# Editing a minibinder against a Thermococcus ABC transporter protein

The target is the ATP-binding protein of an ABC transporter from Thermococcus.

Target sequence: MERAVILRNVRKRYGENLVLNGVDLEIEKGCSVCIIGRNGSGKSTLLRIIAGLTDFEGTAELNVSEIGFVAQQPALYSRLTVRDNIELFSGLSKNADRRWINELVALLGLEEFMNVPVEKLSHGTVKKLDLVCALVGNPELVLLDEPLVSLDVESREAMLSVYDLFREKGKTVVSVTHFIELLKPKCDAVYLLEGGKLKRID

Starting binder sequence: MDRDLREFLERLRKALRRAGAKSDDPQQVVNIVKRALVAYSAQSNNPYEYTIELEKNDDGSWRLSIRVGGYEITFEWRSR

Here is the predicted structure of the unmutated complex.
């Protein structure tokens, strides 16, 4: 089995607060993993470590060519259009994949908004665009931080449909969430992050 | 390797300069930089520690400094 992510004894401290205290995790390529835990348990910190956004002690091995990170806060220029934002991130990616981008745009119903400035979009549409922009490189590993929070029913269903697309394409997915019931059918494994440690609970 | 990182950072700087002239929220710029760095770090298979510093200059313009892999780039813009 080829593994996309291997974490060994991962530790992270902010001042005197030991947020992660020996996390071990192996994720096989093509698997979808959900991580749950209370606010402040370190879920987002763990995603940022996998994404390479923060230092840590221990080891992390990533066997993927591209990572897409859908953070909780959008990374979009609000005065630019949907099209302009997609082109911005496409221009920064060596692996930008127009067919993949068009597939996401169609799945998420963004075609009618291409010339609309982001600041004029509903919150749900902003989240859909943010997902497209995070994934322009057709990444092998997708990291999602609370992807369903604060979404209406239609937007939530659209996001869940994207998980089906991830599985169809064989992507490796790591999701952190408070609300496991909606995401559990999309996951091959569920872990609890508690006390700085990660334990499989499914 | 070093050349690839330098070229990526220059593309990022140019993109931010062009788009930054239309932004009045510097945190948007920081978030965009973080997204771009995540994509780049995976390609290298060697995650770099990076530092992003945001400052407001005396004249009211913003300055963003990015340090990664022994390189540093800066870009400045004025929000409307």
């Amino acid at each position: 089995m080829e593994r996309a992510v291997i974490l060994r004894n991962v530790r992270k401290r902010y001042g005197e607060n030991l947020v992660l205290n020996g996390v071990d995790l192996e994720i096989e390529k093509g698997c979808s993993v959900c991580i749950i835990g209370r606010n402040g348990s370190g879920k987002s910190t763990l995603l940022r470590i996998i994404a390479g956004l923060t230092d840590f002690e221990g080891t992390a091995e990533l066997n993927v060519s591209e990572i897409g990170f859908v953070a909780q806060q959008p990374a979009l220029y609000s005065r630019l259009t949907v099209r302009d934002n997609i082109e911005l991130f496409s221009g920064l990616s060596k692996n930008a994949d127009r067919r993949w981008i068009n597939e996401l745009v169609a799945l998420l119903g963004l075609e009618e908004f291409m010339n609309v400035p982001v600041e004029k979009l509903s919150h749900g549409t902003v989240k859909k665009l943010d997902l497209v922009c995070a994934l322009v490189g057709n990444p092998e590993l997708v990291l999602l931080d609370e992807p369903l929070v604060s979404l209406d029913v239609e937007s939530r269903e659209a996001m869940l449909s994207v998980y089906d697309l991830f599985r169809e394409k064989g992507k490796t997915v790591v999701s952190v969430t408070h609300f496991i019931e909606l995401l559990k059918p999309k996951c091959d494994a569920v872990y609890l992050l508690e006390g700085g440690k990660l334990k499989r609970i499914d | 390797m070093d050349r690839d990182l330098r070229e990526f950072l220059e593309r990022l700087r140019k993109a931010l300069r062009r788009a930054g002239a239309k932004s009045d929220d510097p945190q948007q710029v920081v978030n965009i930089v973080k997204r771009a760095l995540v994509a780049y770090s995976a390609q290298s298979n060697n995650p770099y520690e990076y530092t992003i510093e945001l400052e407001k200059n005396d004249d009211g313009s913003w300055r963003l400094s990015i340090r990664v892999g022994g390189y540093e780039i800066t870009f400045e813009w004025r929000s409307r």

Every structure and every effect on binding described here is computed, not measured.

## 1. What do D24Y and R35F do to the starting design?

Predicted binding is greatly reduced relative to the starting design, which serves as the reference, meaning the best design so far. In the reference, the binder's loop residue D24 forms a salt bridge with target R79. R35, on binder helix 2, pairs with target D130, hydrogen-bonds to the backbone of A75 and lies against A75, F89, C133 and A134.

The mutant cannot be placed on the target with confidence. Losing the charge pairs is a plausible cause, though the edits cannot be judged separately.

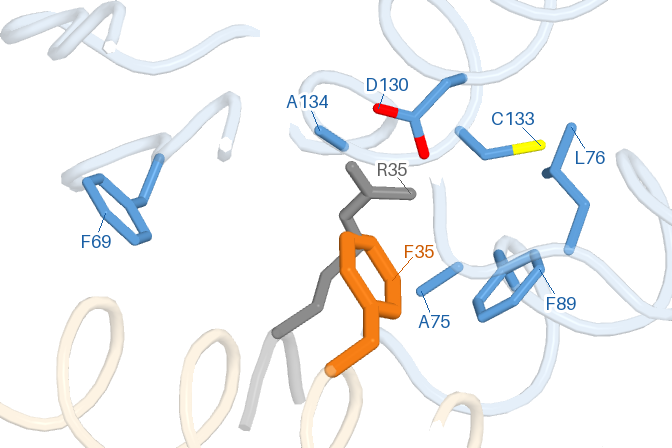
R35F is shown with the old side chain in gray, the new one in orange and target residues, including A75, F89 and D130, in blue. Here and below, any dashes link polar atoms that lie close in one sampled model; the description keeps to bonds found in a majority of the models.

## 2. How does the binder respond to V29F and K34V?

Predicted affinity decreases sharply. Both positions lie on helix 2, where V29 only grazes target Y77 and K34 only grazes target L53. The mutant has no reliable pose, and such light contacts do not explain so large a loss.

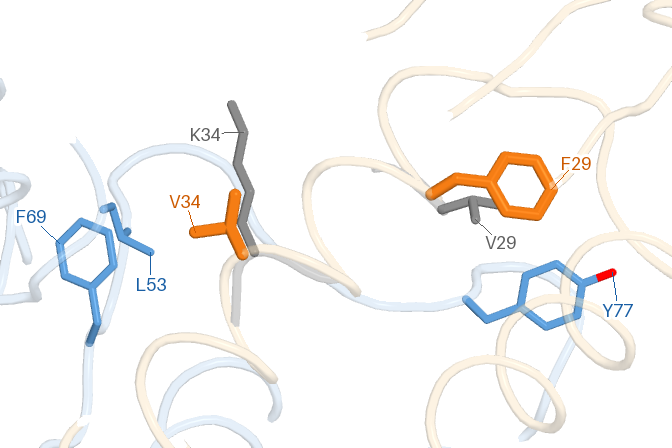
V29F and K34V appear with target L53, F69 and Y77.

## 3. What happens when L16F is paired with R35Y?

The pair is predicted to be very harmful. L16, on helix 1, has only a glancing contact with target Y77 in the reference, and the mutant's placement is uncertain. Tyrosine at binder position 35 can donate a hydrogen bond, but it lacks the positive charge that suits target D130, which may contribute to the loss.

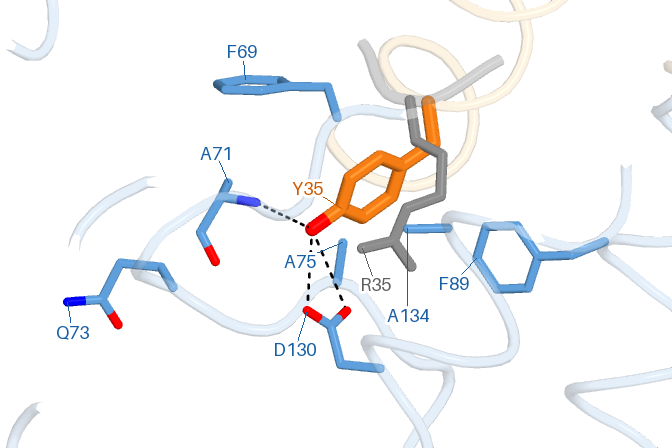
R35Y is drawn among target residues including Q73, A75, F89 and D130.

## 4. What comes of the smaller side chains in I32V and R35S?

These edits are expected to reduce affinity greatly. In the reference, I32 on helix 2 nestles against target A75, L76, Y77 and F89. Valine offers that largely hydrophobic patch less surface, and serine has neither the reach nor the charge of R35. Either could matter, but there is no dependable pose to inspect.

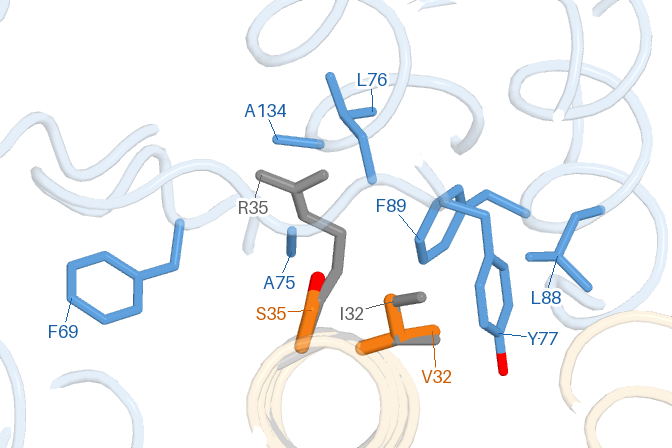
I32V and R35S are shown with the mutant laid onto the reference pose, near target A75, L76, Y77 and F89.

## 5. How do the loop edits A42G and Q43S fare?

Predicted binding is improved, and this mutant becomes the reference. Binder A42 rests against target E66 and I67, whereas glycine only skims the target from V64 to I67. The hydrogen bond from binder Q43 to target E66 gives way to one between the backbones of binder S43 and target S65. A more flexible loop may let the main chains meet, although neither edit is tested alone.

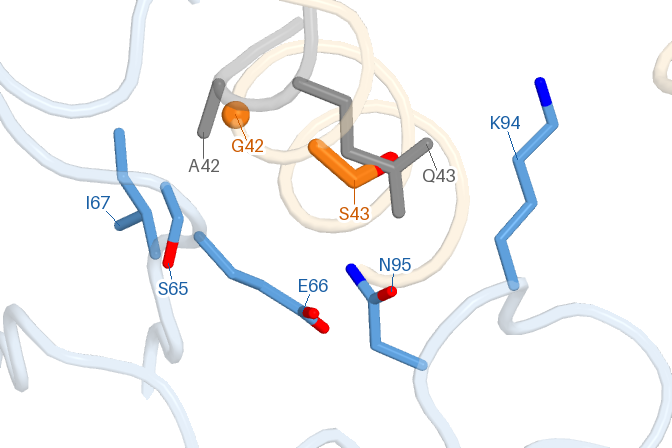
A42G and Q43S are drawn with target S65, E66 and I67.

## 6. What is the effect of L16Y together with G42A?

Together they are predicted to diminish binding severely. Y16 on helix 1 brushes target Y77 just as leucine does, and alanine restores the loop's packing against target E66 and I67. Elsewhere, binder S23 loses its packing on target Y77, and binder N31 its hydrogen bond to the backbone of target P74. Although binder A15 gains contact with target L88, the pattern suggests an unfavorable shift in how the binder sits.

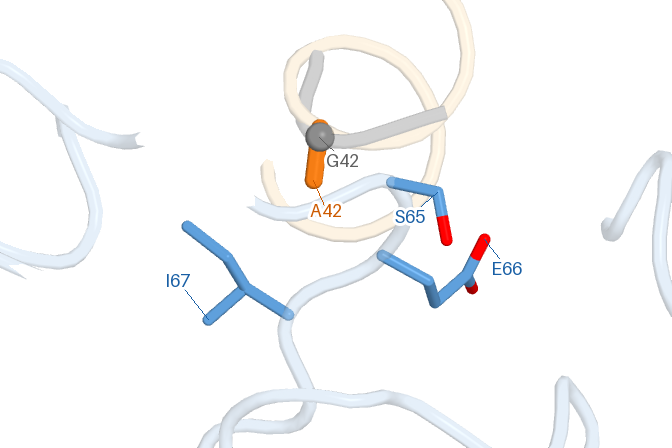
G42A appears beside target S65, E66 and I67.

## 7. What do Q28Y and V29N change on helix 2?

Predicted affinity decreases steeply. In the reference, binder Q28 hydrogen-bonds to target S78, including its backbone, and binder V29 now leans on target Y77. No trustworthy pose emerges for the mutant. Tyrosine may be unable to reproduce glutamine's bonding geometry, and polar asparagine may suit the aromatic ring less well than valine.

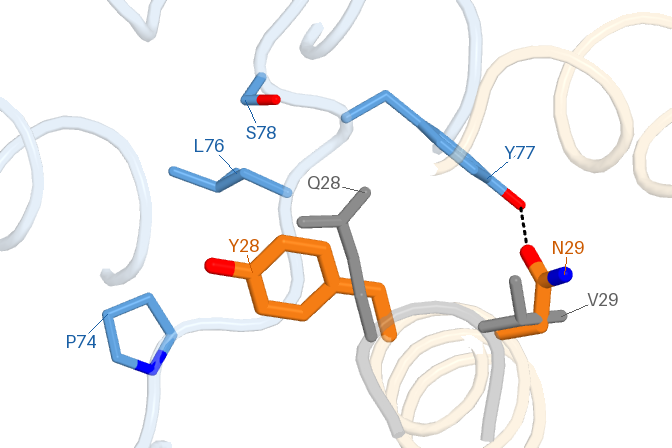
Q28Y and V29N are shown with target P74, L76, Y77 and S78.

## 8. How do R11Q and Y40N compare with the reference?

Predicted binding is essentially unchanged, and the edits are not carried forward. On helix 1, R11 lightly touches target G91 and L92, while glutamine keeps only the touch on L92. On helix 2, Y40 has no steady target contact, whereas asparagine hydrogen-bonds to the backbone of target L92. A new hydrogen bond need not bring a net gain, since polar groups give up water to form it.

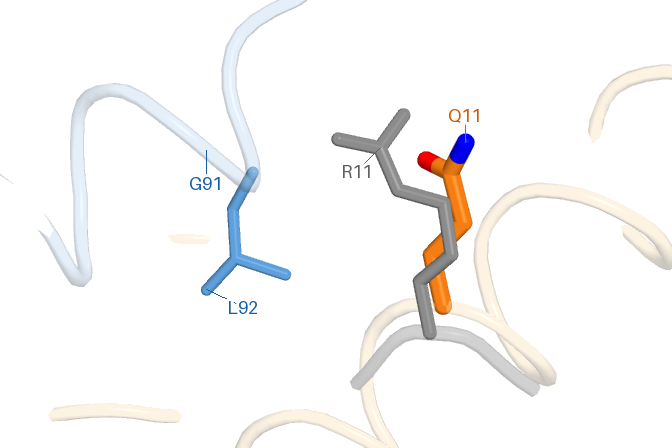
R11Q is drawn next to target G91 and L92.

## 9. What follows from A19V and S23L?

This mutant is expected to reduce affinity. On helix 1, A19 sits against target Y77, while valine meets target L80 instead. In the following binder loop, L23 contacts target Y77 as serine does. Trading away the contact between position 19 and that ring may be costly, but the bulkier loop residue could also be responsible.

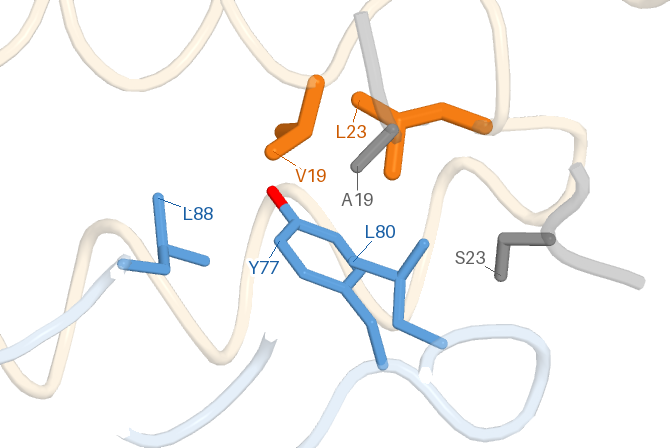
A19V and S23L appear with target Y77, L80 and L88.

## 10. How does helix 2 take V29L and A39K?

The combination is predicted to be harmful. Leucine loses valine's contact with target Y77. A39 barely reaches target E66 and I67, whereas lysine lies against target S93.

Binder K22 and S23 gain backbone hydrogen bonds to target Y77, but binder N31 loses its bond to target P74, and binder I32 its packing against target A75 and L76. The losses along helix 2 seem to outweigh the gains.

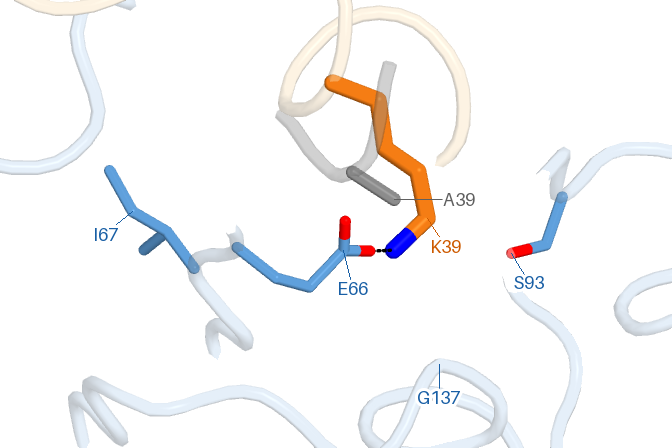
A39K is shown with target E66, I67, S93 and G137.

## 11. What happens when V38Y and A39W add aromatic rings?

Predicted binding is reduced by a wide margin. On helix 2, Y38 keeps valine's contacts with target A51, L53, I67 and F69, adding G68 and a hydrogen bond to the I67 backbone. W39 reaches target F89, L92, S93, C133, A134 and V136.

Meanwhile, binder S23 loses its packing against target Y77, and binder N31 its bond to target P74. The large rings may make their new contacts at the expense of the fit elsewhere.

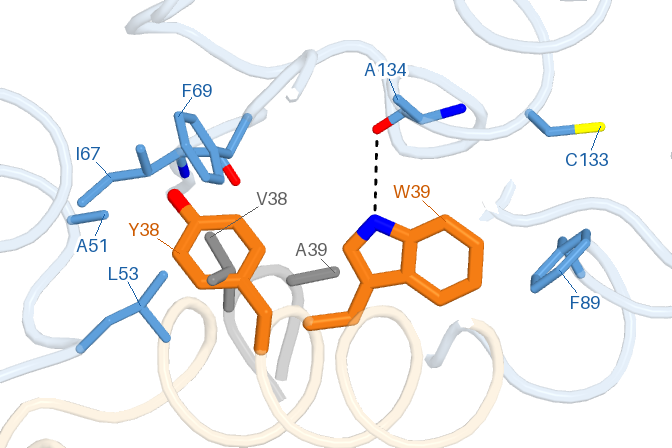
V38Y and A39W are drawn among target residues including L53, I67, F69 and F89.

## 12. What do R11F and Q28P bring?

They are predicted to diminish binding greatly, and the mutant's position on the target is unresolved. Proline cannot make the hydrogen bonds that binder Q28 offers target S78, and it may disturb helix 2. On helix 1, phenylalanine replaces an arginine in faint contact with target G91 and L92, and its share of the loss is unknown.

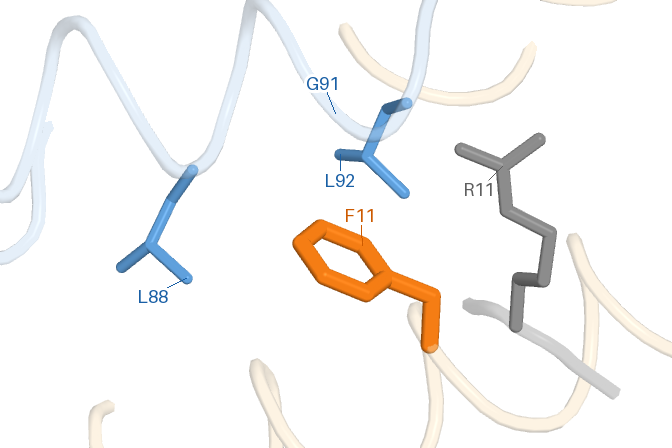
R11F appears near target L88, G91 and L92.

## 13. How do L16I and K34M affect the design?

Predicted affinity decreases greatly. I16 on helix 1 keeps leucine's marginal contact with target Y77, while M34 on helix 2 settles against target L53, which lysine only grazes. These contacts do not account for the result.

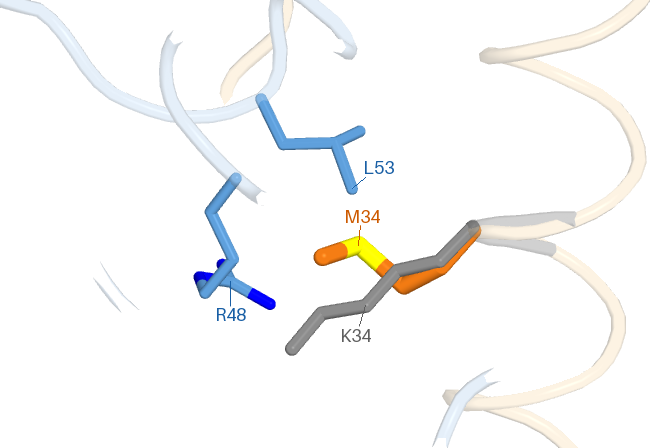
K34M is shown beside target R48 and L53.

## 14. What results from the neighboring edits R35Q and A36V?

This helix 2 pair is predicted to be very harmful. Glutamine still lies against target A75, F89 and A134. However, it loses arginine's salt bridge with D130, its hydrogen bonds to the A75 and D130 backbones, and its contact with C133.

V36 packs against target F89 and L92, where alanine only brushes L92. Binder Y40 gains contact with target K94, while binder N31 loses its bond to target P74. As with the other replacements of R35, the missing charge is a likely cause, though it is not isolated.

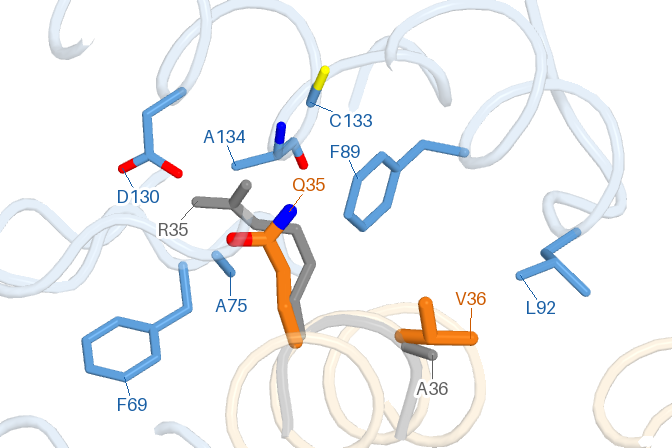
R35Q and A36V are drawn with target residues including A75, F89, L92 and D130.

## 15. What is the outcome of A19Y with N31R?

The edits are predicted to boost binding, and the mutant becomes the reference. On helix 1, Y19 keeps alanine's contact with target Y77 and extends to L80 and L88. The ring appears to span a hydrophobic patch where valine reaches only L80.

On helix 2, R31 retains asparagine's hydrogen bond to the target P74 backbone and its packing against A75, and adds contact with Q73. Both edits build on existing contacts, and either or both may supply the gain.

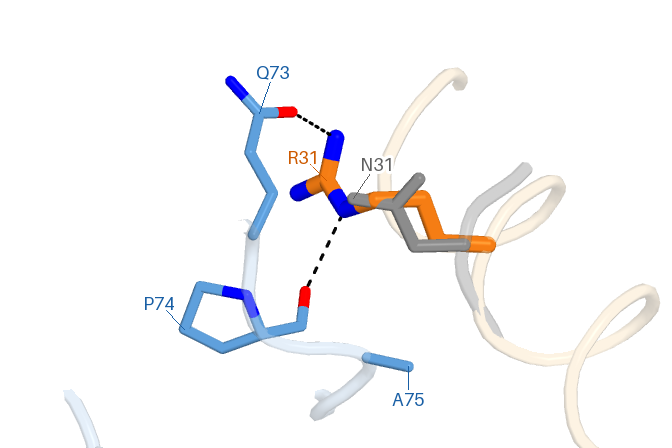
N31R appears with target Q73, P74 and A75.

## 16. How do K22Y and I66L fare?

Predicted affinity increases, making this mutant the reference. The binder's loop residue K22 makes a backbone hydrogen bond to target R79 and touches L80, whereas tyrosine packs against both. Binder position 66, on strand 2, has no steady target contact as isoleucine or leucine. Elsewhere, binder Q28 loses its bond to the target S78 backbone. The ring's broader packing may explain the gain, but an effect of L66 on the binder's fold cannot be excluded.

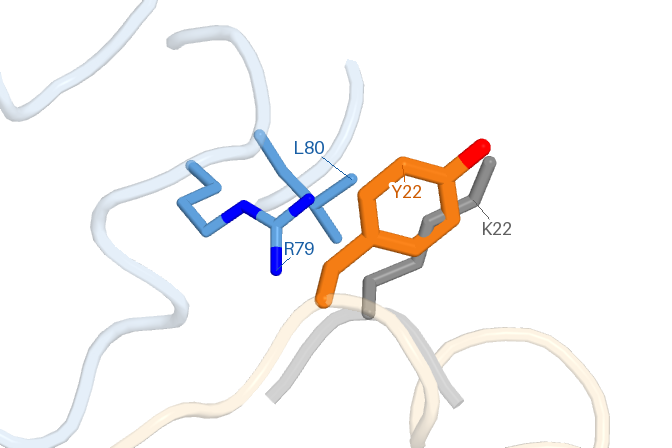
K22Y is shown beside target R79 and L80.

## The final design and what the predictions favor

The best design overall is mutant 16, which carries A19Y, K22Y, N31R, A42G, Q43S and I66L. Its predicted binding is greatly improved over the start, and its interface is modelled with confidence.

Final binder sequence: MDRDLREFLERLRKALRRYGAYSDDPQQVVRIVKRALVAYSGSSNNPYEYTIELEKNDDGSWRLSLRVGGYEITFEWRSR

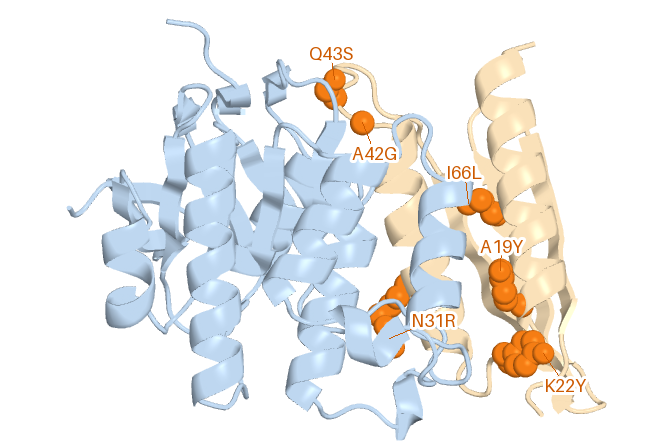
The whole final complex is shown with the target in pale blue, the binder in pale orange and the side chains that differ from the start as orange spheres.

Binder helix 2 carries much of the modelled interface. The predictions favor arginine at position 35, with its charge facing target D130 and its long side chain against A75, F89, C133 and A134. They also favor moderately sized hydrophobic residues nearby, with binder I32 against target A75, L76, Y77 and F89, and binder V38 against target A51, L53 and I67. Binder Q28 and R31 supply hydrogen bonds to the target backbone, at L76 and P74 in the final design, while binder K34 and Y50 cover target L53.

Elsewhere, binder L12 and A15 rest on target L92. The favored designs have tyrosine at position 19 across target Y77, L80 and L88, tyrosine at 22 against target R79 and L80, and small loop residues at 42 and 43.

The predictions disfavor mutants that replace binder R35, Q28, V29, L16 or K34, or that put bulky side chains at 38 and 39. Because the edits come in pairs, these cautions apply to the combinations tried. Overall, the predictions favor extending the packing around target Y77 and L80 while keeping the charge pair with target D130 and the hydrogen bond to target P74.